# Fitting an antibody Fv to NAD(P)H-quinone oxidoreductase subunit I

The starting design is an antibody Fv, a paired heavy and light variable domain, with no reliably predicted way of sitting on its target, NAD(P)H-quinone oxidoreductase subunit I. Every structure and binding verdict here comes from computation rather than experiment.

Target sequence: MTEKVAEKVNIVINQKWCKKCGICAFFCPTNVLELDAKNGVMVKDLSACIKCKLCELRCPDFAIEVIVEGDERENTGS

Starting design: VH: QVQLVQSGGGLVQPGGSLRVSCAASGFTDYISVIDWVRQAPGKGFEWVGRSISYDGYETTEYAASVRGRFTISRHTSEDLLYLELNTVKTEDTAVYFCARLSRLEAGSKRSGPAIDIWGQGTMVTVSS VL: DIQMTQSPSSVSASVGDRVIITCRASQGVYRNLAWYQQKPGRAPRLLIYDASTLYSGVPSRFSGRGSGTEFTLTINSLQPEDFATYYCQQLFSTPYTFGGGTKVEIK

The two are predicted to dock like this:
Amino acid sequence: MTEKVAEKVNIVINQKWCKKCGICAFFCPTNVLELDAKNGVMVKDLSACIKCKLCELRCPDFAIEVIVEGDERENTGS
Amino acid sequence: QVQLVQSGGGLVQPGGSLRVSCAASGFTDYISVIDWVRQAPGKGFEWVGRSISYDGYETTEYAASVRGRFTISRHTSEDLLYLELNTVKTEDTAVYFCARLSRLEAGSKRSGPAIDIWGQGTMVTVSS
Amino acid sequence: DIQMTQSPSSVSASVGDRVIITCRASQGVYRNLAWYQQKPGRAPRLLIYDASTLYSGVPSRFSGRGSGTEFTLTINSLQPEDFATYYCQQLFSTPYTFGGGTKVEIK
């Protein structure tokens, strides 16, 4: 299996650590994130993510992580 | 209706201290982002710093040129923001603006942030 | 820091002229760019945000275009009230830097 692995992005939010400040959503350059007053930070439009990781850097509680998956991890055969 | 009304400022000697105030009214957003921007006489603008307020908490950020000398703070019960200029230098001479950063509509989606409301500006002159 | 280079620094123009102002970023800022107008002794006002979106109440003779590193503000038929200084600002990453300004003067 030597097919090119498509680059993927995932955004993981630890809702236990998140203080619902909304900073990440406010400053997201392509509007990937939204603050929901009840449920906290939600991924609204993952397809718009440009993988800049600015949300990661801005979060004062380290509650959000941008994971770029486009390599060996998606080839999980034994 | 959101307004930013500034007060304070004036003449200060190098090494001295001065406060500029910014009264914000009509805020309805959960998160409040106020930037401080300065304009030296006859020059362009320099971003000075930022205050982000949410749920009674505040976080701040400063430009390298003022970090350690300037302090941004809020009095949340009165919607007052303060820029305290300490250990001032002649190059700090400028009109200081407080400015609201907001996300505006762009068609069917929200845009990135922009300054949509500016305070009227407060002159600070650093002169011996 | 992202440097914003604005040109020209000044332009002399007549009523009815088309004026084009250019702003160049030292690195990509996507569409996170705003344009402001400032008249002497006054606070700036927002004209254009998100590179090309006209702010409410701004006349349609103003337009913006560009993305990434190159942006333009166009005034398609200069009016007497348009004589002012214009600034771009990137709002992608702090410090939110401004262009050096373009003064539009009466010829």
């Amino acid at each position: 299996m030597t097919e090119k692995v498509a680059e993927k992005v995932n955004i993981v939010i630890n809702q236990k650590w998140c203080k619902k400040c909304g900073i990440c959503a406010f400053f997201c350059p392509t509007n990937v994130l939204e603050l929901d007053a009840k449920n906290g930070v939600m991924v609204k439009d993952l397809s718009a993510c440009i993988k800049c990781k600015l949300c990661e850097l801005r979060c004062p509680d380290f509650a959000i992580e941008v994971i770029v998956e486009g390599d060996e991890r998606e080839n999980t055969g034994s | 209706q959101v307004q930013l009304v500034q007060s304070g400022g004036g003449l200060v000697q190098p090494g001295g201290s001065l406060r500029v105030s910014c009264a914000a009214s009509g805020f309805t957003d959960y998160i409040s982002v106020i930037d401080w921007v300065r304009q030296a006489p006859g020059k362009g603008f320099e971003w000075v710093g930022r205050s982000i307020s949410y749920d009674g908490y505040e976080t701040t950020e400063y430009a390298a040129s003022v970090r350690g000398r300037f302090t941004i703070s809020r009095h949340t019960s009165e919607d007052l923001l303060y820029l305290e200029l300490n250990t001032v230098k002649t190059e700090d001479t400028a009109v200081y603006f407080c400015a609201r950063l907001s996300r505006l509509e762009a068609g069917s989606k929200r845009s990135g942030p922009a300054i949509d409301i500016w305070g009227q500006g407060t002159m600070v002159t650093v002169s011996s | 820091d992202i440097q914003m280079t604005q040109s020209p620094s000044s332009v002399s123009a007549s009523v009815g002229d088309r004026v084009i102002i250019t702003c160049r970023a030292s690195q990509g800022v996507y569409r996170n760019l705003a344009w402001y107008q400032q008249k002497p002794g006054r606070a700036p006002r927002l004209l254009i945000y998100d590179a090309s979106t006209l702010y409410s109440g701004v006349p349609s003779r103003f337009s913006g275009r560009g993305s990434g590193t190159e942006f333009t503000l166009t005034i398609n038929s200069l009016q007497p009230e348009d004589f002012a200084t214009y600034y771009c600002q990137q709002l992608f990453s702090t410090p939110y830097t401004f262009g050096g300004g373009t003064k539009v003067e009466i010829k």

Residues are numbered sequentially along each chain, not by an antibody numbering scheme. Each variant is built on the current lead, the best design so far, and compared with it.

## The heavy-chain CDR-H1 and CDR-H3 loops

Q: The first variant pairs heavy-chain I31V in CDR-H1 with S111E in CDR-H3, where neither original residue has a dependable contact. Would it be preferred over the starting design for engaging the target?

A: No, the starting design is predicted to bind better. The variant also lacks a settled pose, so contacts cannot explain the drop or assign it to either swap.

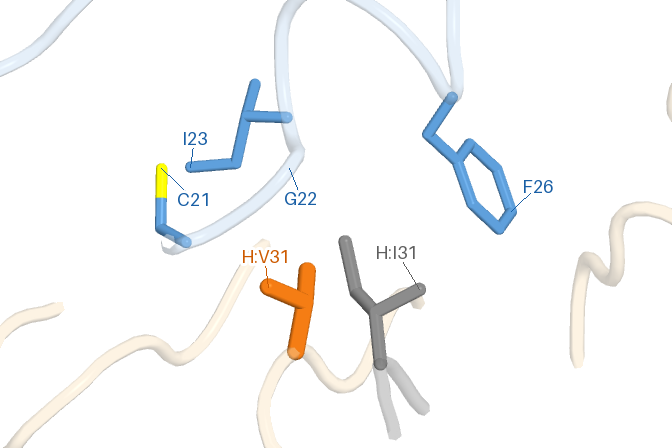
Heavy-chain I31V, old side chain in gray and new in orange, with target C21, G22, I23 and F26 in blue. These views use one predicted model apiece and draw its polar contacts as dashes; a bond that most other predictions lack is treated as absent in the text.

Q: Heavy-chain Y30F removes a hydroxyl from a CDR-H1 residue with no established partner. Is the predicted effect a gain, a loss or neutral?

A: Neutral. The pose remains uncertain, so this says little about the hydroxyl, and the starting design stays.

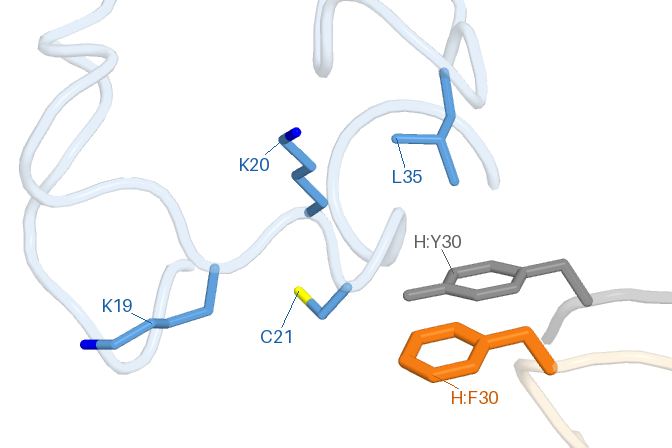
Heavy-chain Y30F with target K19, K20, C21 and L35.

Q: Heavy-chain P113L replaces a CDR-H3 proline, likewise without a known partner. Does it make the modelled association less stable?

A: No, it becomes far more stable, and this variant becomes the current lead. A credible pose emerges, with L113 against target F26. Leucine probably offers that aromatic ring a better hydrophobic surface, and removing proline may also free the loop to settle.

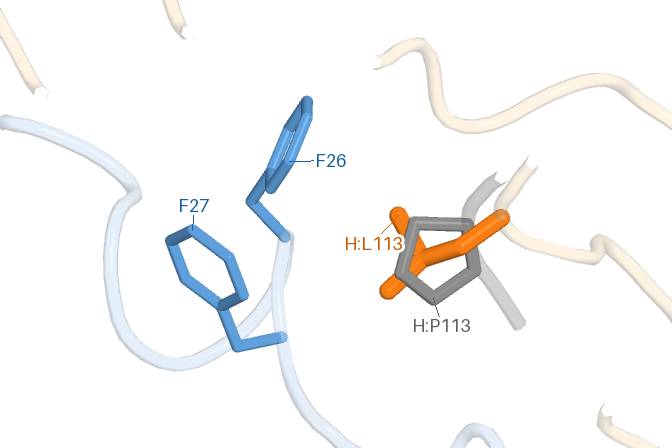
Heavy-chain P113L with target F26 and F27.

## The light chain at target P29

Q: Light-chain N32, in CDR-L1, rests against target P29 and hydrogen-bonds to its backbone. Quick check on N32Q: predicted gain, loss or wash?

A: Loss. Q32 keeps the same interactions, while heavy-chain I31 trades target G22 for F26. The contacts give no clear cause, though the longer amide may need a small shift of the binder to fit.

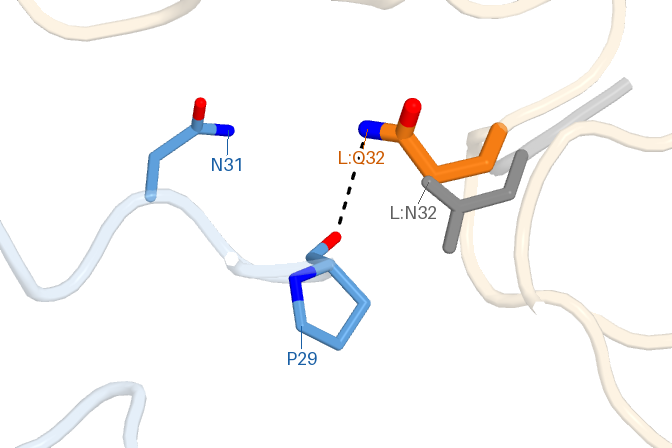
Light-chain N32Q with target P29 and N31.

## The heavy chain around target I23, F26 and K44

Q: Heavy-chain I31 lies against target C21, G22 and I23, while heavy-chain K109 only grazes target N31 and K44. Should the variant combining I31L and K109G be tagged better, worse or tie in predicted binding?

A: Better, and both swaps carry forward. L31 meets target G22, I23 and F26, and the G109 backbone hydrogen-bonds to target K44. Heavy-chain R103 also gains a hydrogen bond to the backbone of target A25. Leucine may reach the hydrophobic helix more comfortably, and glycine removes a positive charge near a target lysine, but neither swap can claim the credit alone.

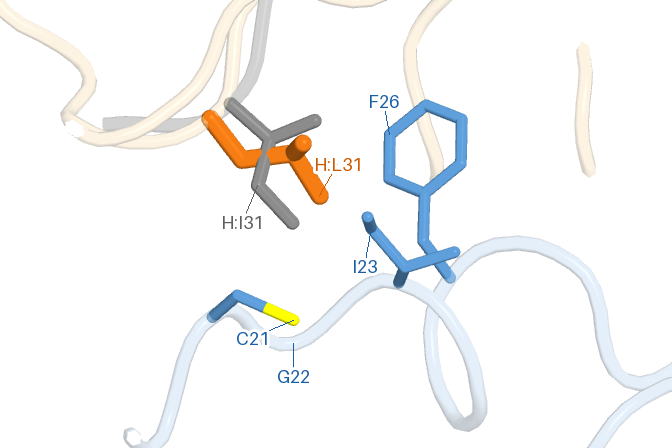
Heavy-chain I31L with target C21, G22, I23 and F26.

Q: Heavy-chain G109 holds target K44 through its backbone. After G109S, is the binder expected to attach better than before?

A: No, less well. The backbone hydrogen bond survives, so the contacts do not account for the loss. This stretch of CDR-H3 may favor a bend that glycine adopts most easily.

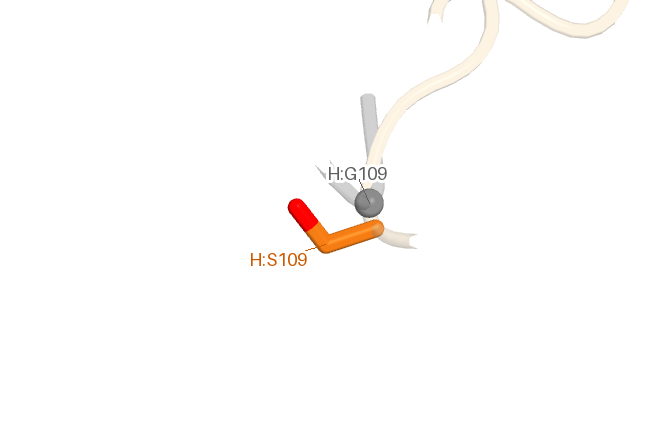
Heavy-chain G109S, with no target residue near enough to be drawn.

Q: Heavy-chain L31 touches target G22, I23 and F26. Would the L31V variant be preferred over the current lead?

A: No, the lead is predicted to bind better. V31 touches target C21 and I23 but leaves G22 and F26. The shorter side chain apparently cannot span the gap from I23 to the aromatic ring.

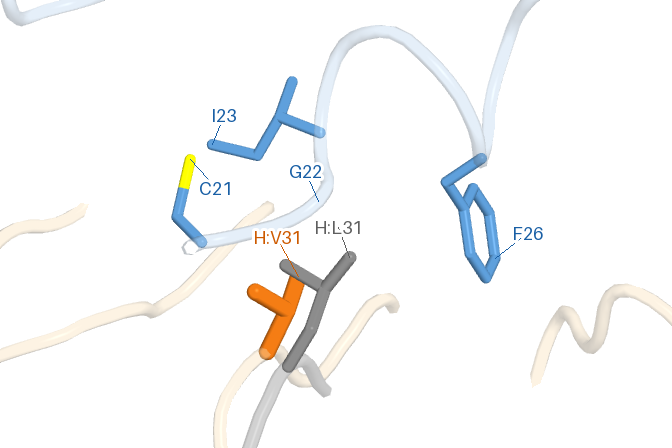
Heavy-chain L31V with target C21, G22, I23 and F26.

Q: Heavy-chain Y30 leans on target C21, and heavy-chain L101, in CDR-H3, on target F26. Is Y30T together with L101F a modelled gain, a loss or neutral?

A: A loss. T30 has no lasting contact, while F101 still meets target F26. Heavy-chain S111 loses its hydrogen bond to target N31, and heavy-chain E61 gains a salt bridge with target R58. Either the missing ring at 30 or the added bulk at 101 could be responsible.

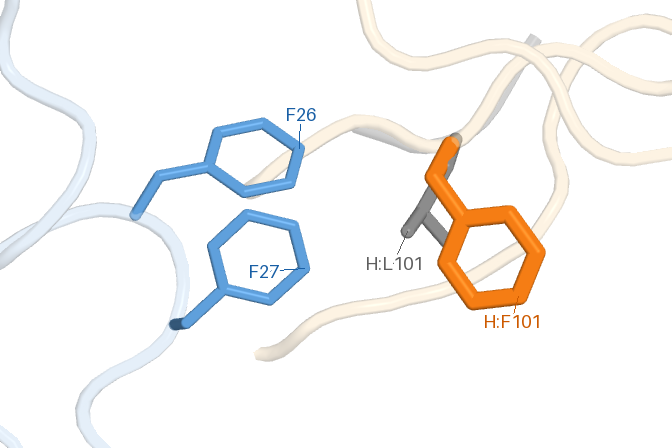
Heavy-chain L101F with target F26 and F27.

## CDR-H2 and the neighboring hydrophobic patch

Q: Heavy-chain D55, in CDR-H2, makes no sustained contact with the target. Does D55P make the predicted association less stable?

A: No, it becomes more stable, and this variant is the new lead. P55 stays clear of the target too, but heavy-chain Y57 now lies against target I23 and P60, and framework residue E61 of the heavy chain forms a salt bridge with target R58. Proline restricts the backbone, so it probably holds the loop in a shape that presents its neighbors well.

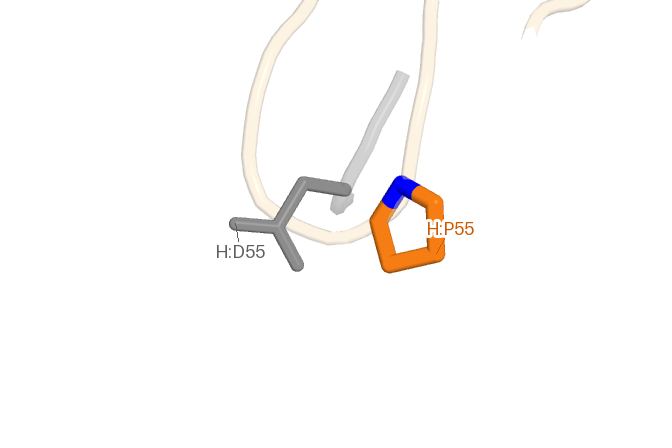
Heavy-chain D55P, with no target residue within drawing range.

Q: Heavy-chain L101 sits against target F26. What is the computed verdict on L101W: gain, loss or wash?

A: A large loss. W101 still meets F26, and heavy-chain L113 and light-chain Y96 pick up target F27, but heavy-chain Y54 and Y57 both lose target I23. The bulky indole may wedge CDR-H2 away from the helix. That fits the earlier loss with phenylalanine here, although that variant had another swap.

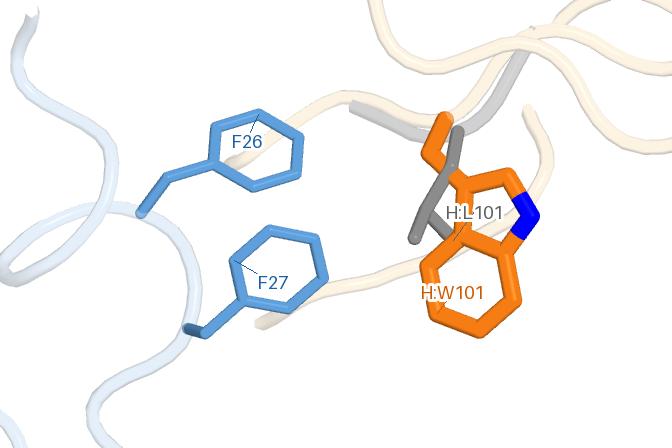
Heavy-chain L101W with target F26 and F27.

Q: Heavy-chain Y57 bridges target I23 and P60. Does Y57P earn a predicted better, worse or tie?

A: Worse. P57 keeps target P60 but not I23, and the salt bridge from heavy-chain E61 to target R58 disappears. A new hydrogen bond from heavy-chain Y54 to target D61 does not make up the difference. Proline likely lacks the reach of tyrosine's broad ring.

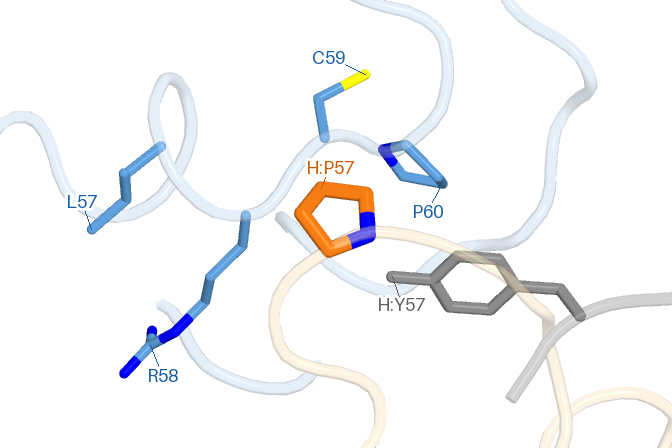
Heavy-chain Y57P, with the old binder laid onto the new pose, beside target L57, R58, C59 and P60.

Q: In the current lead, heavy-chain L31 nestles against target I23 and F26. With L31F, does the modelled binder attach better than before?

A: No, it attaches less well. F31 has the same partners, so the cause is not evident from contacts. Since valine also falls short, the site seems to suit leucine's size and shape in particular.

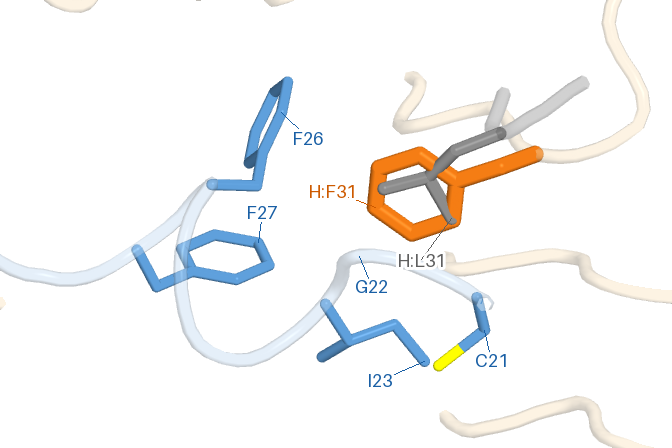
Heavy-chain L31F with target C21, G22, I23, F26 and F27.

## CDR-L3 and the heavy-chain loops

Q: Heavy-chain S108 has no steady partner, and light-chain Y96 just brushes target F27. Would a variant with S108D and Y96F be preferred over the current lead?

A: No, neither is predicted to bind better, and the lead stays. Neither D108 nor F96 holds a contact with the target, which suggests that both sit outside the working interface.

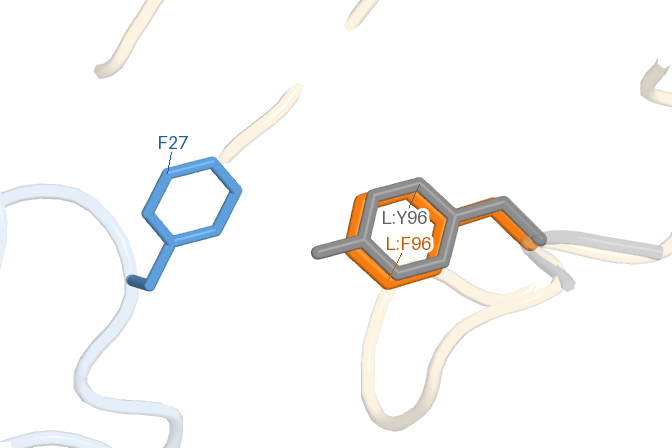
Light-chain Y96F with target F27.

Q: Heavy-chain Y57 covers target I23 and P60, and light-chain F92 covers target P29 and I50. Is Y57G with F92S a predicted gain, a loss or neutral?

A: A large loss. G57 leaves the target, and S92 only skims P29. Heavy-chain R103 trades its hydrogen bond to the target A25 backbone for one to target N31, and heavy-chain Y30 gains one to the target K20 backbone. Stripping away both rings probably exposes hydrophobic surface, though each swap's share is unknown.

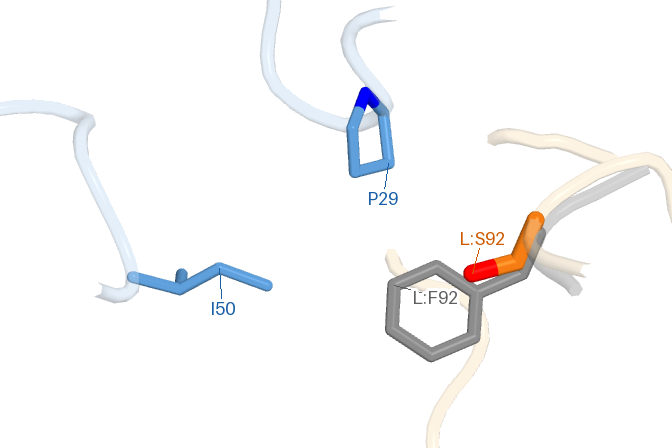
Light-chain F92S with target P29 and I50.

Q: Light-chain F92 lies across target P29 and I50. Does F92M make the computed association less stable?

A: No, stability is about the same, and the lead keeps F92. M92 retains P29 without I50, suggesting that a sizable nonpolar side chain against the proline is enough.

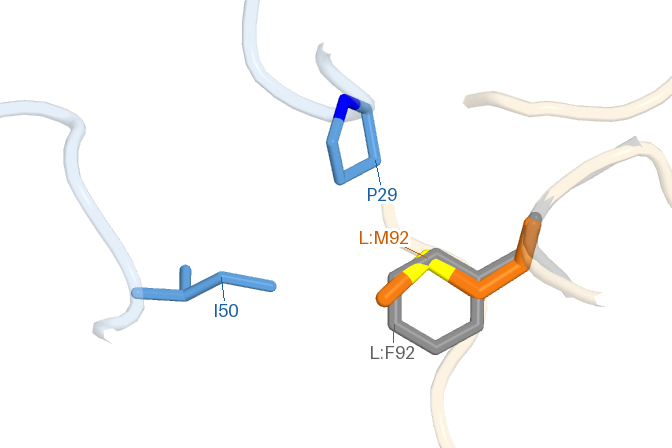
Light-chain F92M with target P29 and I50.

## The assembled interface

The best design carries heavy-chain I31L, D55P, K109G and P113L, with the light chain unchanged. It has a confidently modelled interface and is predicted to bind far better than the start.

Final design: VH: QVQLVQSGGGLVQPGGSLRVSCAASGFTDYLSVIDWVRQAPGKGFEWVGRSISYPGYETTEYAASVRGRFTISRHTSEDLLYLELNTVKTEDTAVYFCARLSRLEAGSGRSGLAIDIWGQGTMVTVSS VL: DIQMTQSPSSVSASVGDRVIITCRASQGVYRNLAWYQQKPGRAPRLLIYDASTLYSGVPSRFSGRGSGTEFTLTINSLQPEDFATYYCQQLFSTPYTFGGGTKVEIK

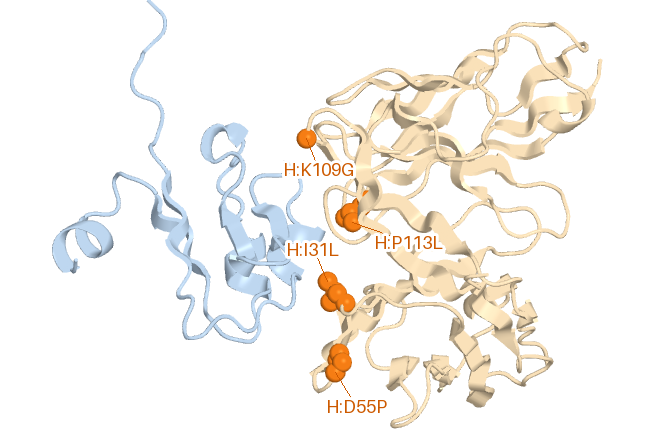
The final complex, target in pale blue and binder in pale orange, with side chains that differ from the start as orange spheres.

## What this target wants from a binder

The predictions favor close hydrophobic cover of target I23, F26 and F27. Leucines at heavy-chain 31, 101 and 113 gather around F26, while heavy-chain V33, I52, Y54 and Y57 extend the cover over F27, I23 and P60. Proline at heavy-chain 55 and glycine at 109 seem to help through loop shape.

Polar contacts frame this core in the model. Heavy-chain R103 hydrogen-bonds to the backbone of target A25, F26 and C28, while G109 reaches target K44, S111 reaches target N31, and E61 pairs with target R58. On the light chain, the short amide of N32 suits target P29, position 92 accepts phenylalanine or methionine, and Y30 rests on target T30 and I50.

The predictions argue against aromatic bulk at heavy-chain 31 or 101, valine at 31, serine at 109, and giving up the ring at 57, as well as a longer amide at light-chain 32. A new hydrogen bond or salt bridge alone is a poor guide, since several variants gain one and still fall behind.